The target was the uncharacterized protein C02B8.3 from Caenorhabditis elegans: MNAVQDAQDQLTKLIRCWEPIDSDDLSKGHTMSDPVYQLCSYMPSPKDYNKFHVNGVQMDSDDYTTILTMFANQLPGYAVLNVCLQEAFQFHKANHPSQVSLRCLCQRDGCNLPKTLTDFLDFNKGPIPAVNF

The starting binder was a nanobody (VHH) of 123 residues: QLQLQESGPGLVKPSETLSLTCTVSGGSVSIRGYLWGWIRQPPGKGLEWIGHINYKRSTKYNPSLENRVTISVDTSKNQFSLKLSSVTAADTAVYYCARLFYNYDGELAFDYRGQGTLVTVSS

The predicted pose of the binder on its target:
Amino acid sequence: MNAVQDAQDQLTKLIRCWEPIDSDDLSKGHTMSDPVYQLCSYMPSPKDYNKFHVNGVQMDSDDYTTILTMFANQLPGYAVLNVCLQEAFQFHKANHPSQVSLRCLCQRDGCNLPKTLTDFLDFNKGPIPAVNF
Amino acid sequence: QLQLQESGPGLVKPSETLSLTCTVSGGSVSIRGYLWGWIRQPPGKGLEWIGHINYKRSTKYNPSLENRVTISVDTSKNQFSLKLSSVTAADTAVYYCARLFYNYDGELAFDYRGQGTLVTVSS
Repeated sequence: MNAVQDAQDQLTKLIRCWEPIDSDDLSKGHTMSDPVYQLCSYMPSPKDYNKFHVNGVQMDSDDYTTILTMFANQLPGYAVLNVCLQEAFQFHKANHPSQVSLRCLCQRDGCNLPKTLTDFLDFNKGPIPAVNF
Repeated sequence: QLQLQESGPGLVKPSETLSLTCTVSGGSVSIRGYLWGWIRQPPGKGLEWIGHINYKRSTKYNPSLENRVTISVDTSKNQFSLKLSSVTAADTAVYYCARLFYNYDGELAFDYRGQGTLVTVSS
């Protein structure tokens, strides 16, 4: 099975996502959730793309409807594996520096691997193994 | 769409308590792995983190403010709140509520914030 078939097989399922064990202490590591999410999130650090934050995206919590339609686009031999958004937020004054973040969304079981951006992307190029944690 | 909206008085008298509420829609304050917090920007200055609360109601506060700050969460209303006591003119700022997380560098970051509300401390 390749990444295209794997992604198509998982298209309508609720999925498991990696999430922090303790939101205030990432050194305690990450755990796999129950299959309760439509999307998983992988966010590299704003200062260093080798650092990251992972979590599940709550069902109906965000305006990812357009993103969900990208994953749902079923063409032969085609699948969207990740959608990455570079977002900018501006505080009160226009002359203040914007916070810029990169958020990658994926729709396969355990796809938001809590490793570097390169490892996350490489992991998602193939079929995702069954997760046993 | 996750949305955060600040509400509360825009004018507070010196020595009184500043009280703000953040209403969260399109998501839950009970989500594991995120923090719910308050940030402010005084006129002409950078951002200052005030504090945050997690889904287990554990709080952390900026040490420079911690004697005056209380952050709480009301899961039944999907809201979290800020109280800052004994305000002075130095507390005049735009106040933002935000969803926060620690990145792998141990730095606090956010991915969603409210529009911001100006609070002026004036006689």

The site lay across target strands and their adjoining loops. The strands offered hydrophobic side chains, including Met43, Phe52 and Phe89, along with polar Gln99, Ser101 and Arg103. The loops supplied acidic Asp24, Asp60, Asp62 and Asp63, as well as Lys93 and His96.

All structures and binding effects here were computed rather than observed. Residues are numbered sequentially along each chain, not by an antibody scheme. The starting nanobody could not be placed reliably on the target.

## Mutant 1: N54A

The first edit trimmed Asn54 in the binder's CDR2 to alanine. Without a reliable pose, the asparagine had no known partners. With N54A in place, the nanobody was predicted to bind about as before. Its position remained uncertain, so there were no contacts to interpret, and the edit was set aside.

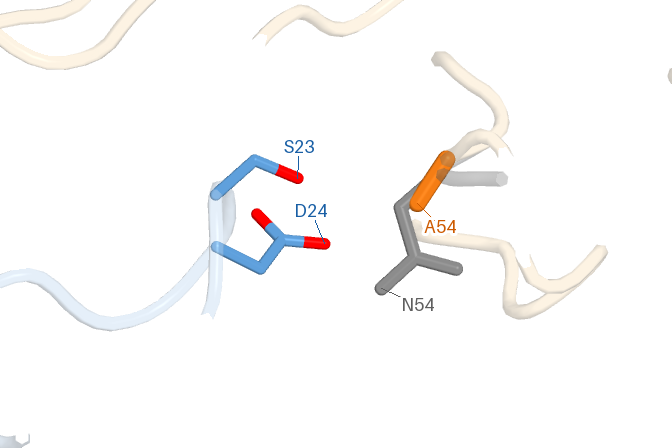
N54A near target Ser23 and Asp24, with the old side chain in gray, the new one in orange and target residues in blue. In every panel, a dashed line is a polar contact in that particular model; the text follows the consensus of the predictions, so the two can differ.

## Mutant 2: G33S

Gly33 in the binder's CDR1, also without assignable contacts, became serine. The predicted effect on binding was unfavorable. No dependable pose emerged. Glycine allows backbone angles that serine disfavors, so the loop may have been strained, but that is conjecture. Gly33 stayed.

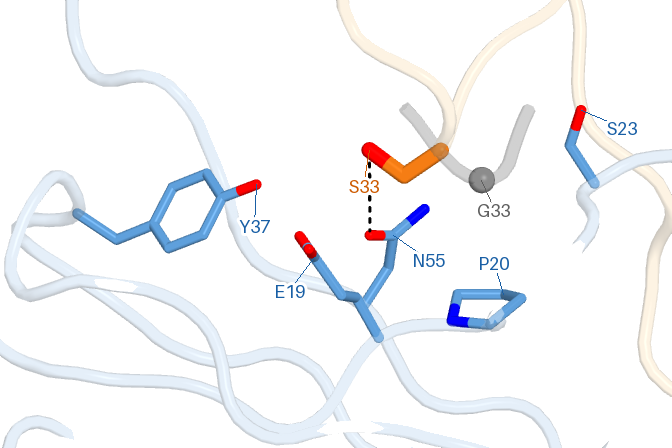
G33S with target Glu19, Pro20, Ser23, Tyr37 and Asn55.

## Mutant 3: L35R

Leu35 in the binder's CDR1, its partners likewise unknown, was exchanged for a long, positively charged arginine. L35R left the nanobody about an equally good binder in the prediction. The complex was still too poorly defined to show what the charge did, and the starting sequence remained the best design so far.

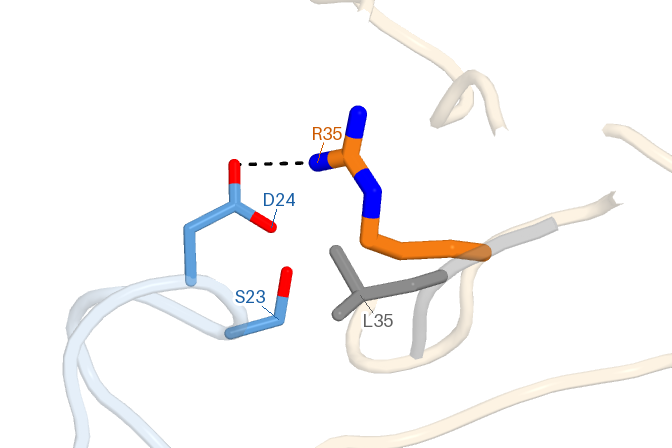
L35R with target Ser23 and Asp24.

## Mutant 4: D111N

Asp111 in the binder's CDR3, which had no trustworthy contacts, became asparagine, keeping its shape but losing its charge. With D111N, predicted binding improved greatly.

The nanobody now took up a well-defined pose, with its Asn111 against target Phe89. A neutral amide is cheaper to bury beside an aromatic ring than a carboxylate, and it may also have eased repulsion from the acidic target loop around Asp62. This became the best design so far.

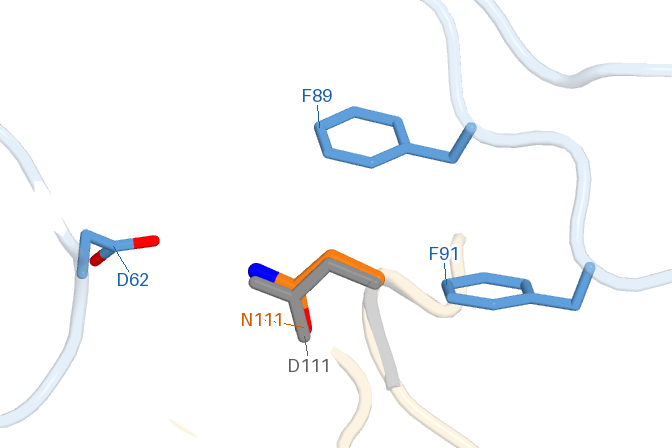
D111N, with the old binder laid onto the new pose, beside target Asp62, Phe89 and Phe91.

## Mutant 5: F101M

On the D111N background, binder Phe101 in CDR3 became methionine. Its ring had rested against target Met43, Phe89 and Ser101. Once methionine was introduced, the nanobody was expected to bind far more loosely. The defined pose was lost. Methionine is also hydrophobic, so this patch probably needed the breadth and rigidity of a ring. Phe101 was kept.

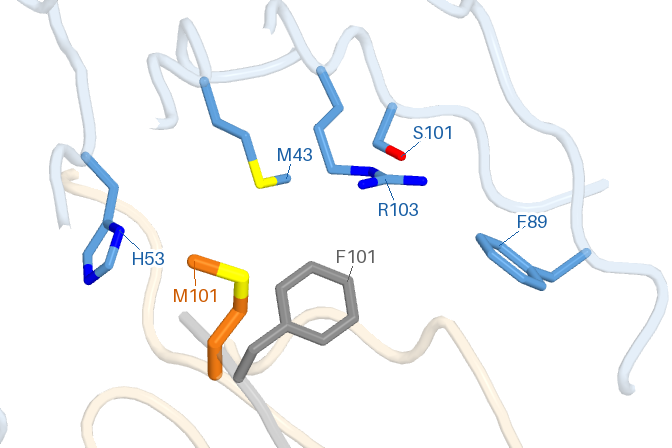
F101M among target Met43, His53, Phe89, Ser101 and Arg103.

## Mutant 6: L35Y

Binder Leu35, now seen to graze target Ser23 and Asp24, was changed to tyrosine. The computed effect on binding was strongly unfavorable, and the nanobody could no longer be placed with confidence.

Such light contacts hardly explain the loss, although the ring may have crowded neighboring loops. Arginine had made little difference here, but in a design with no settled pose to lose. Leucine stayed.

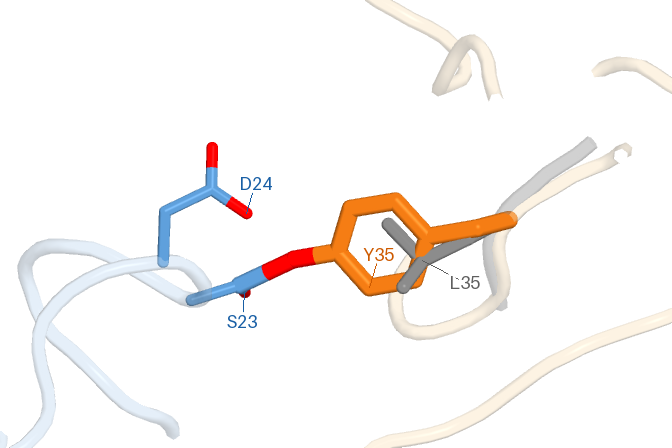
L35Y with target Ser23 and Asp24.

## Mutant 7: Y104V

Valine replaced binder Tyr104, a CDR3 residue that lay against target Met43, Pro44, Ser45, Pro46 and Phe52. Y104V left a much weaker predicted binder, again without a reliable pose. Aromatic rings sit well on proline and phenylalanine, and a short, branched valine probably could not span that surface. The edit was dropped.

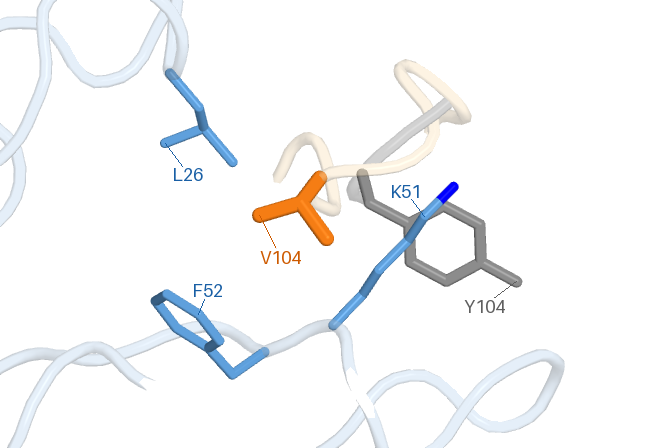
Y104V, with the old binder laid onto the new pose, beside target Leu26, Lys51 and Phe52.

## Mutant 8: A109L

Binder Ala109 in CDR3, which only brushed target Gln99, was enlarged to leucine. With A109L, modelled binding improved. The leucine packed against target Gln99 and Ser101, apparently filling space that the methyl group had left open. Even polar residues offer carbon atoms for such packing. A109L joined D111N in the best design so far.

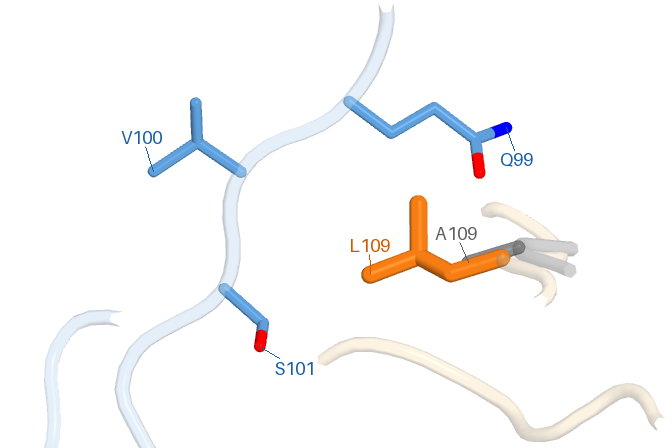
A109L with target Gln99, Val100 and Ser101.

## Mutant 9: I31L

Binder Ile31 in CDR1, which leaned on target Gln58, was swapped for its isomer leucine. Carrying I31L, the nanobody was predicted to hold the target about as before.

Leucine kept the same contact, suggesting that branching mattered little here. Binder Arg32 gained a salt bridge to target Glu19 and a hydrogen bond to target Tyr37, with no evident net benefit. Ile31 was retained.

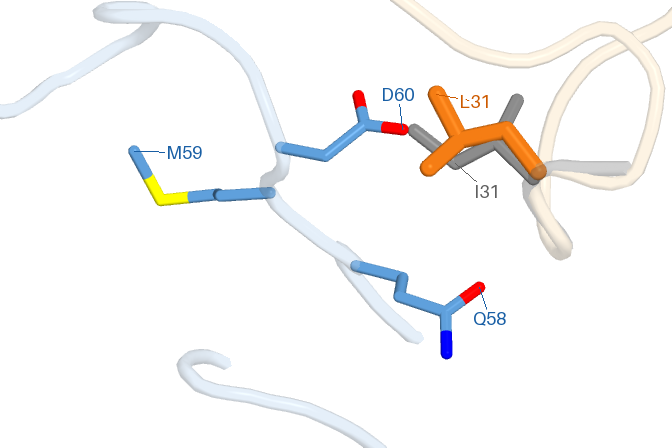
I31L with target Gln58, Met59 and Asp60.

## Mutant 10: I31G

The same binder Ile31 became glycine, removing the side chain that met target Gln58. The effect on predicted binding was unfavorable.

Glycine scarcely reached that glutamine, and binder Arg32 lost its packing there too. Farther off, binder Leu109 parted from target Ser101, and binder Arg113 lost a hydrogen bond to the backbone of target Phe91. New contacts from binder Arg32 and Gln41 evidently did not compensate. Since leucine was tolerated, aliphatic bulk here probably helped seat the loop. The edit was discarded.

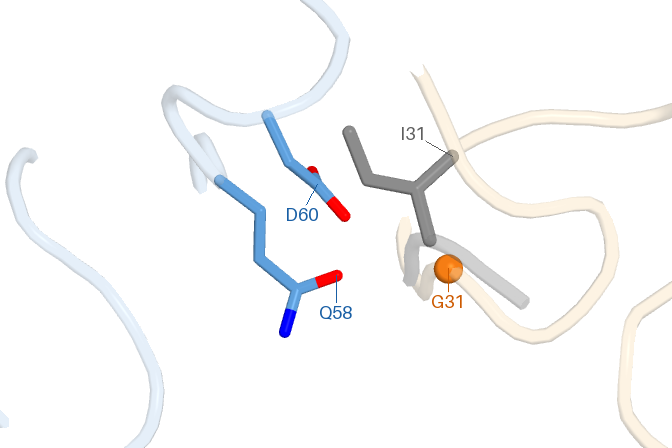
I31G with target Gln58 and Asp60.

## Mutant 11: L109I

Binder Leu109, in contact with target Gln99 and Ser101, became isoleucine. L109I made the nanobody a stronger predicted binder.

Isoleucine kept target Gln99 and traded Ser101 for Phe89, so branching nearer the backbone seems to have given it a more hydrophobic partner. Elsewhere, binder Leu47 met target His96 and binder Glu107 formed a hydrogen bond to target Gln99, while binder Arg113 lost its bond to the target's Phe91 backbone. The best design so far now carried Ile109 and Asn111.

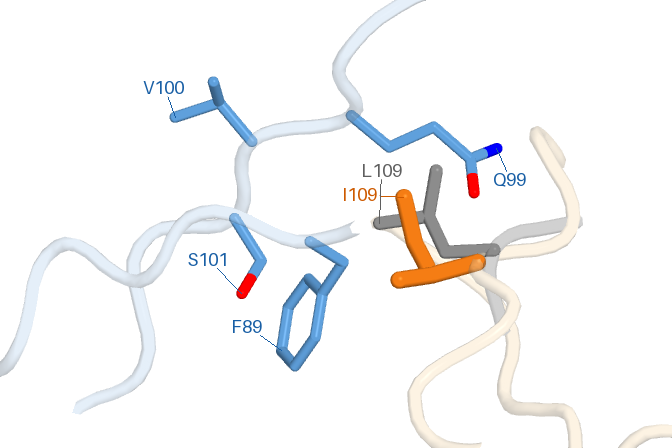
L109I with target Phe89, Gln99, Val100 and Ser101.

## Mutant 12: L108S

Serine replaced binder Leu108 in CDR3, whose backbone formed a hydrogen bond to target Gln99. With L108S, computed binding weakened.

The backbone bond survived. Other contacts shifted, with binder Arg99 losing its salt bridge to target Asp63 and binder Tyr34 gaining a hydrogen bond to target Asp62, among other changes. None clearly explained the result, though leucine may have helped support the shape of CDR3. It was kept.

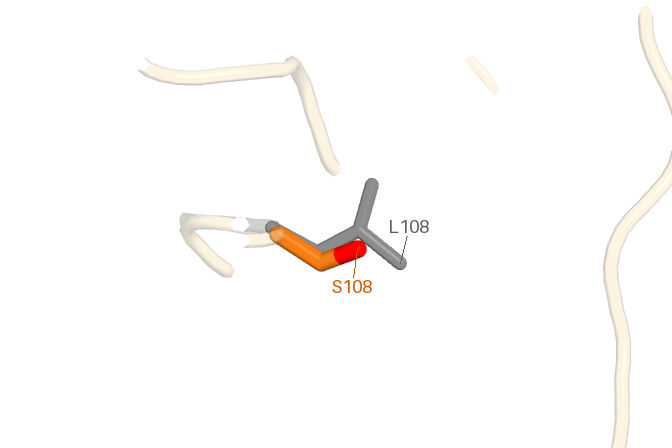
L108S, with no target residue close enough to be drawn.

## Mutant 13: Y34Q

Binder Tyr34 in CDR1, which made only glancing contact with target Asp63 and Arg103, became glutamine. After this edit, the nanobody was expected to bind much as before.

Glutamine packed against target Ser61 and formed a hydrogen bond to it. Among other shifts, binder Arg99 exchanged its salt bridge with target Asp63 for contacts with target Ser61, and binder Gln1 bonded to that aspartate instead. Gains and losses on this polar loop seem to have cancelled, and Tyr34 stayed.

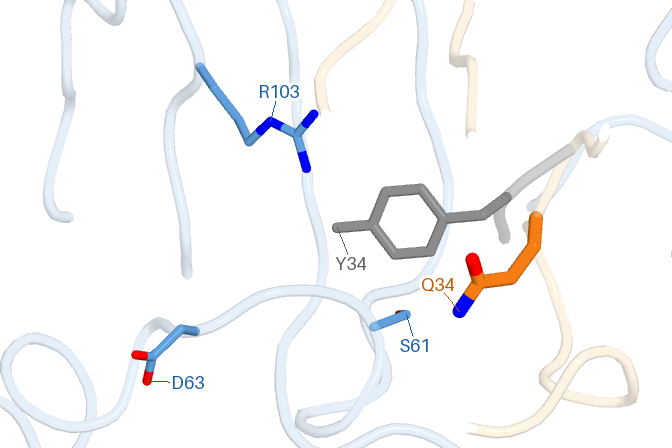
Y34Q with target Ser61, Asp63 and Arg103.

## Mutant 14: I109S

Binder Ile109, nestled against target Phe89 and Gln99, was changed to serine. The predicted effect on binding was severely unfavorable.

Serine lost the phenylalanine and only grazed the glutamine. CDR1 contacts also shifted, with binder Ile31 and Arg32 no longer packing against target Gln58. Taken with alanine and leucine, this suggested that position 109 needed nonpolar bulk, which a small hydroxyl side chain could not supply. Isoleucine was retained.

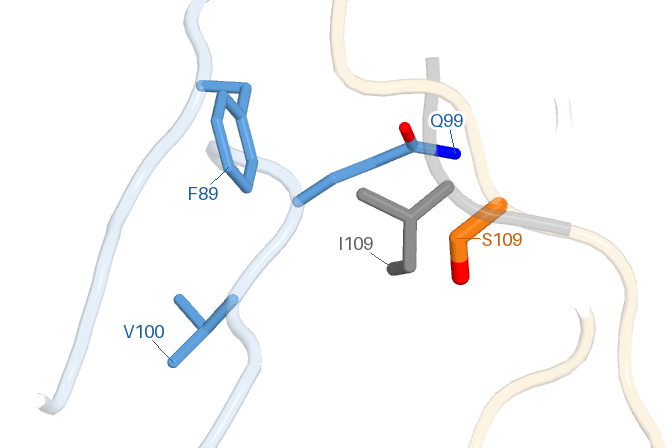
I109S with target Phe89, Gln99 and Val100.

## Mutant 15: K56S

Binder Lys56 in CDR2, which had no persistent contact with the target, became serine. With K56S, predicted binding held roughly steady. Serine found no regular partner either, and the edit was not carried forward.

Binder Ile31, Leu47 and Arg99 lost their respective contacts with target Asp60, His96 and Asp63, while CDR1 gained others at target Ser61 and Asp62. The same losses had accompanied L108S, so they probably did not account for that outcome alone.

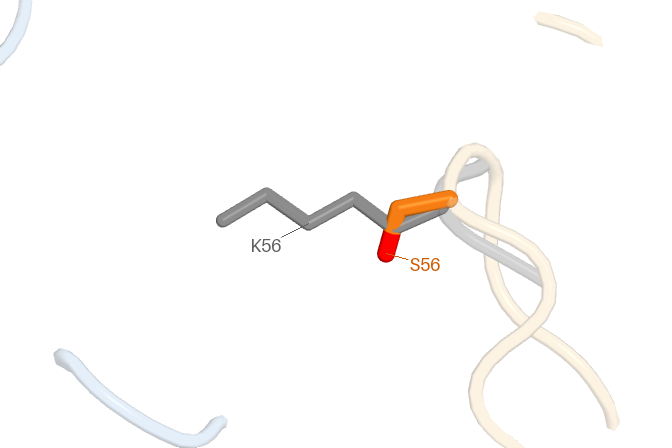
K56S, with no target residue near enough to be shown.

## The resulting design

The best design overall was mutant 11, which differed from the start by A109I and D111N: QLQLQESGPGLVKPSETLSLTCTVSGGSVSIRGYLWGWIRQPPGKGLEWIGHINYKRSTKYNPSLENRVTISVDTSKNQFSLKLSSVTAADTAVYYCARLFYNYDGELIFNYRGQGTLVTVSS

It was predicted to bind far better than the starting nanobody, through a confidently modelled interface.

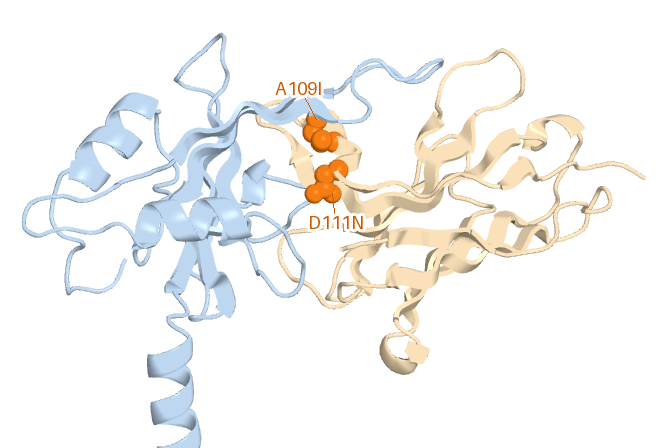
The whole final complex, with the target in pale blue, the binder in pale orange and the side chains that differ from the start as orange spheres.

## What this target wants

The predictions favored an interface carried by CDR3, with binder Phe101, Ile109 and Asn111 gathered around target Phe89. They favored aromatic rings at binder positions 101 and 104, the latter lying along target Pro44 to Pro46 and Phe52. Position 109 did best with a bulky aliphatic side chain, isoleucine ahead of leucine, and position 111 with a neutral amide. Target Gln99 was another hub, forming hydrogen bonds with binder Glu107 and with the backbones of binder Leu108 and Phe110.

Around that core, the models preferred isoleucine or leucine at binder position 31 and leucine over serine at 108, while positions 34 and 56 tolerated the polar replacements tried. Binder His52 and Tyr102 formed hydrogen bonds to target Asp24, but their importance went untested.

On these predictions, the things to avoid in the binder were aspartate at 111, a small side chain at 31, 108 or 109, tyrosine at 35, and the loss of either ring at 101 or 104.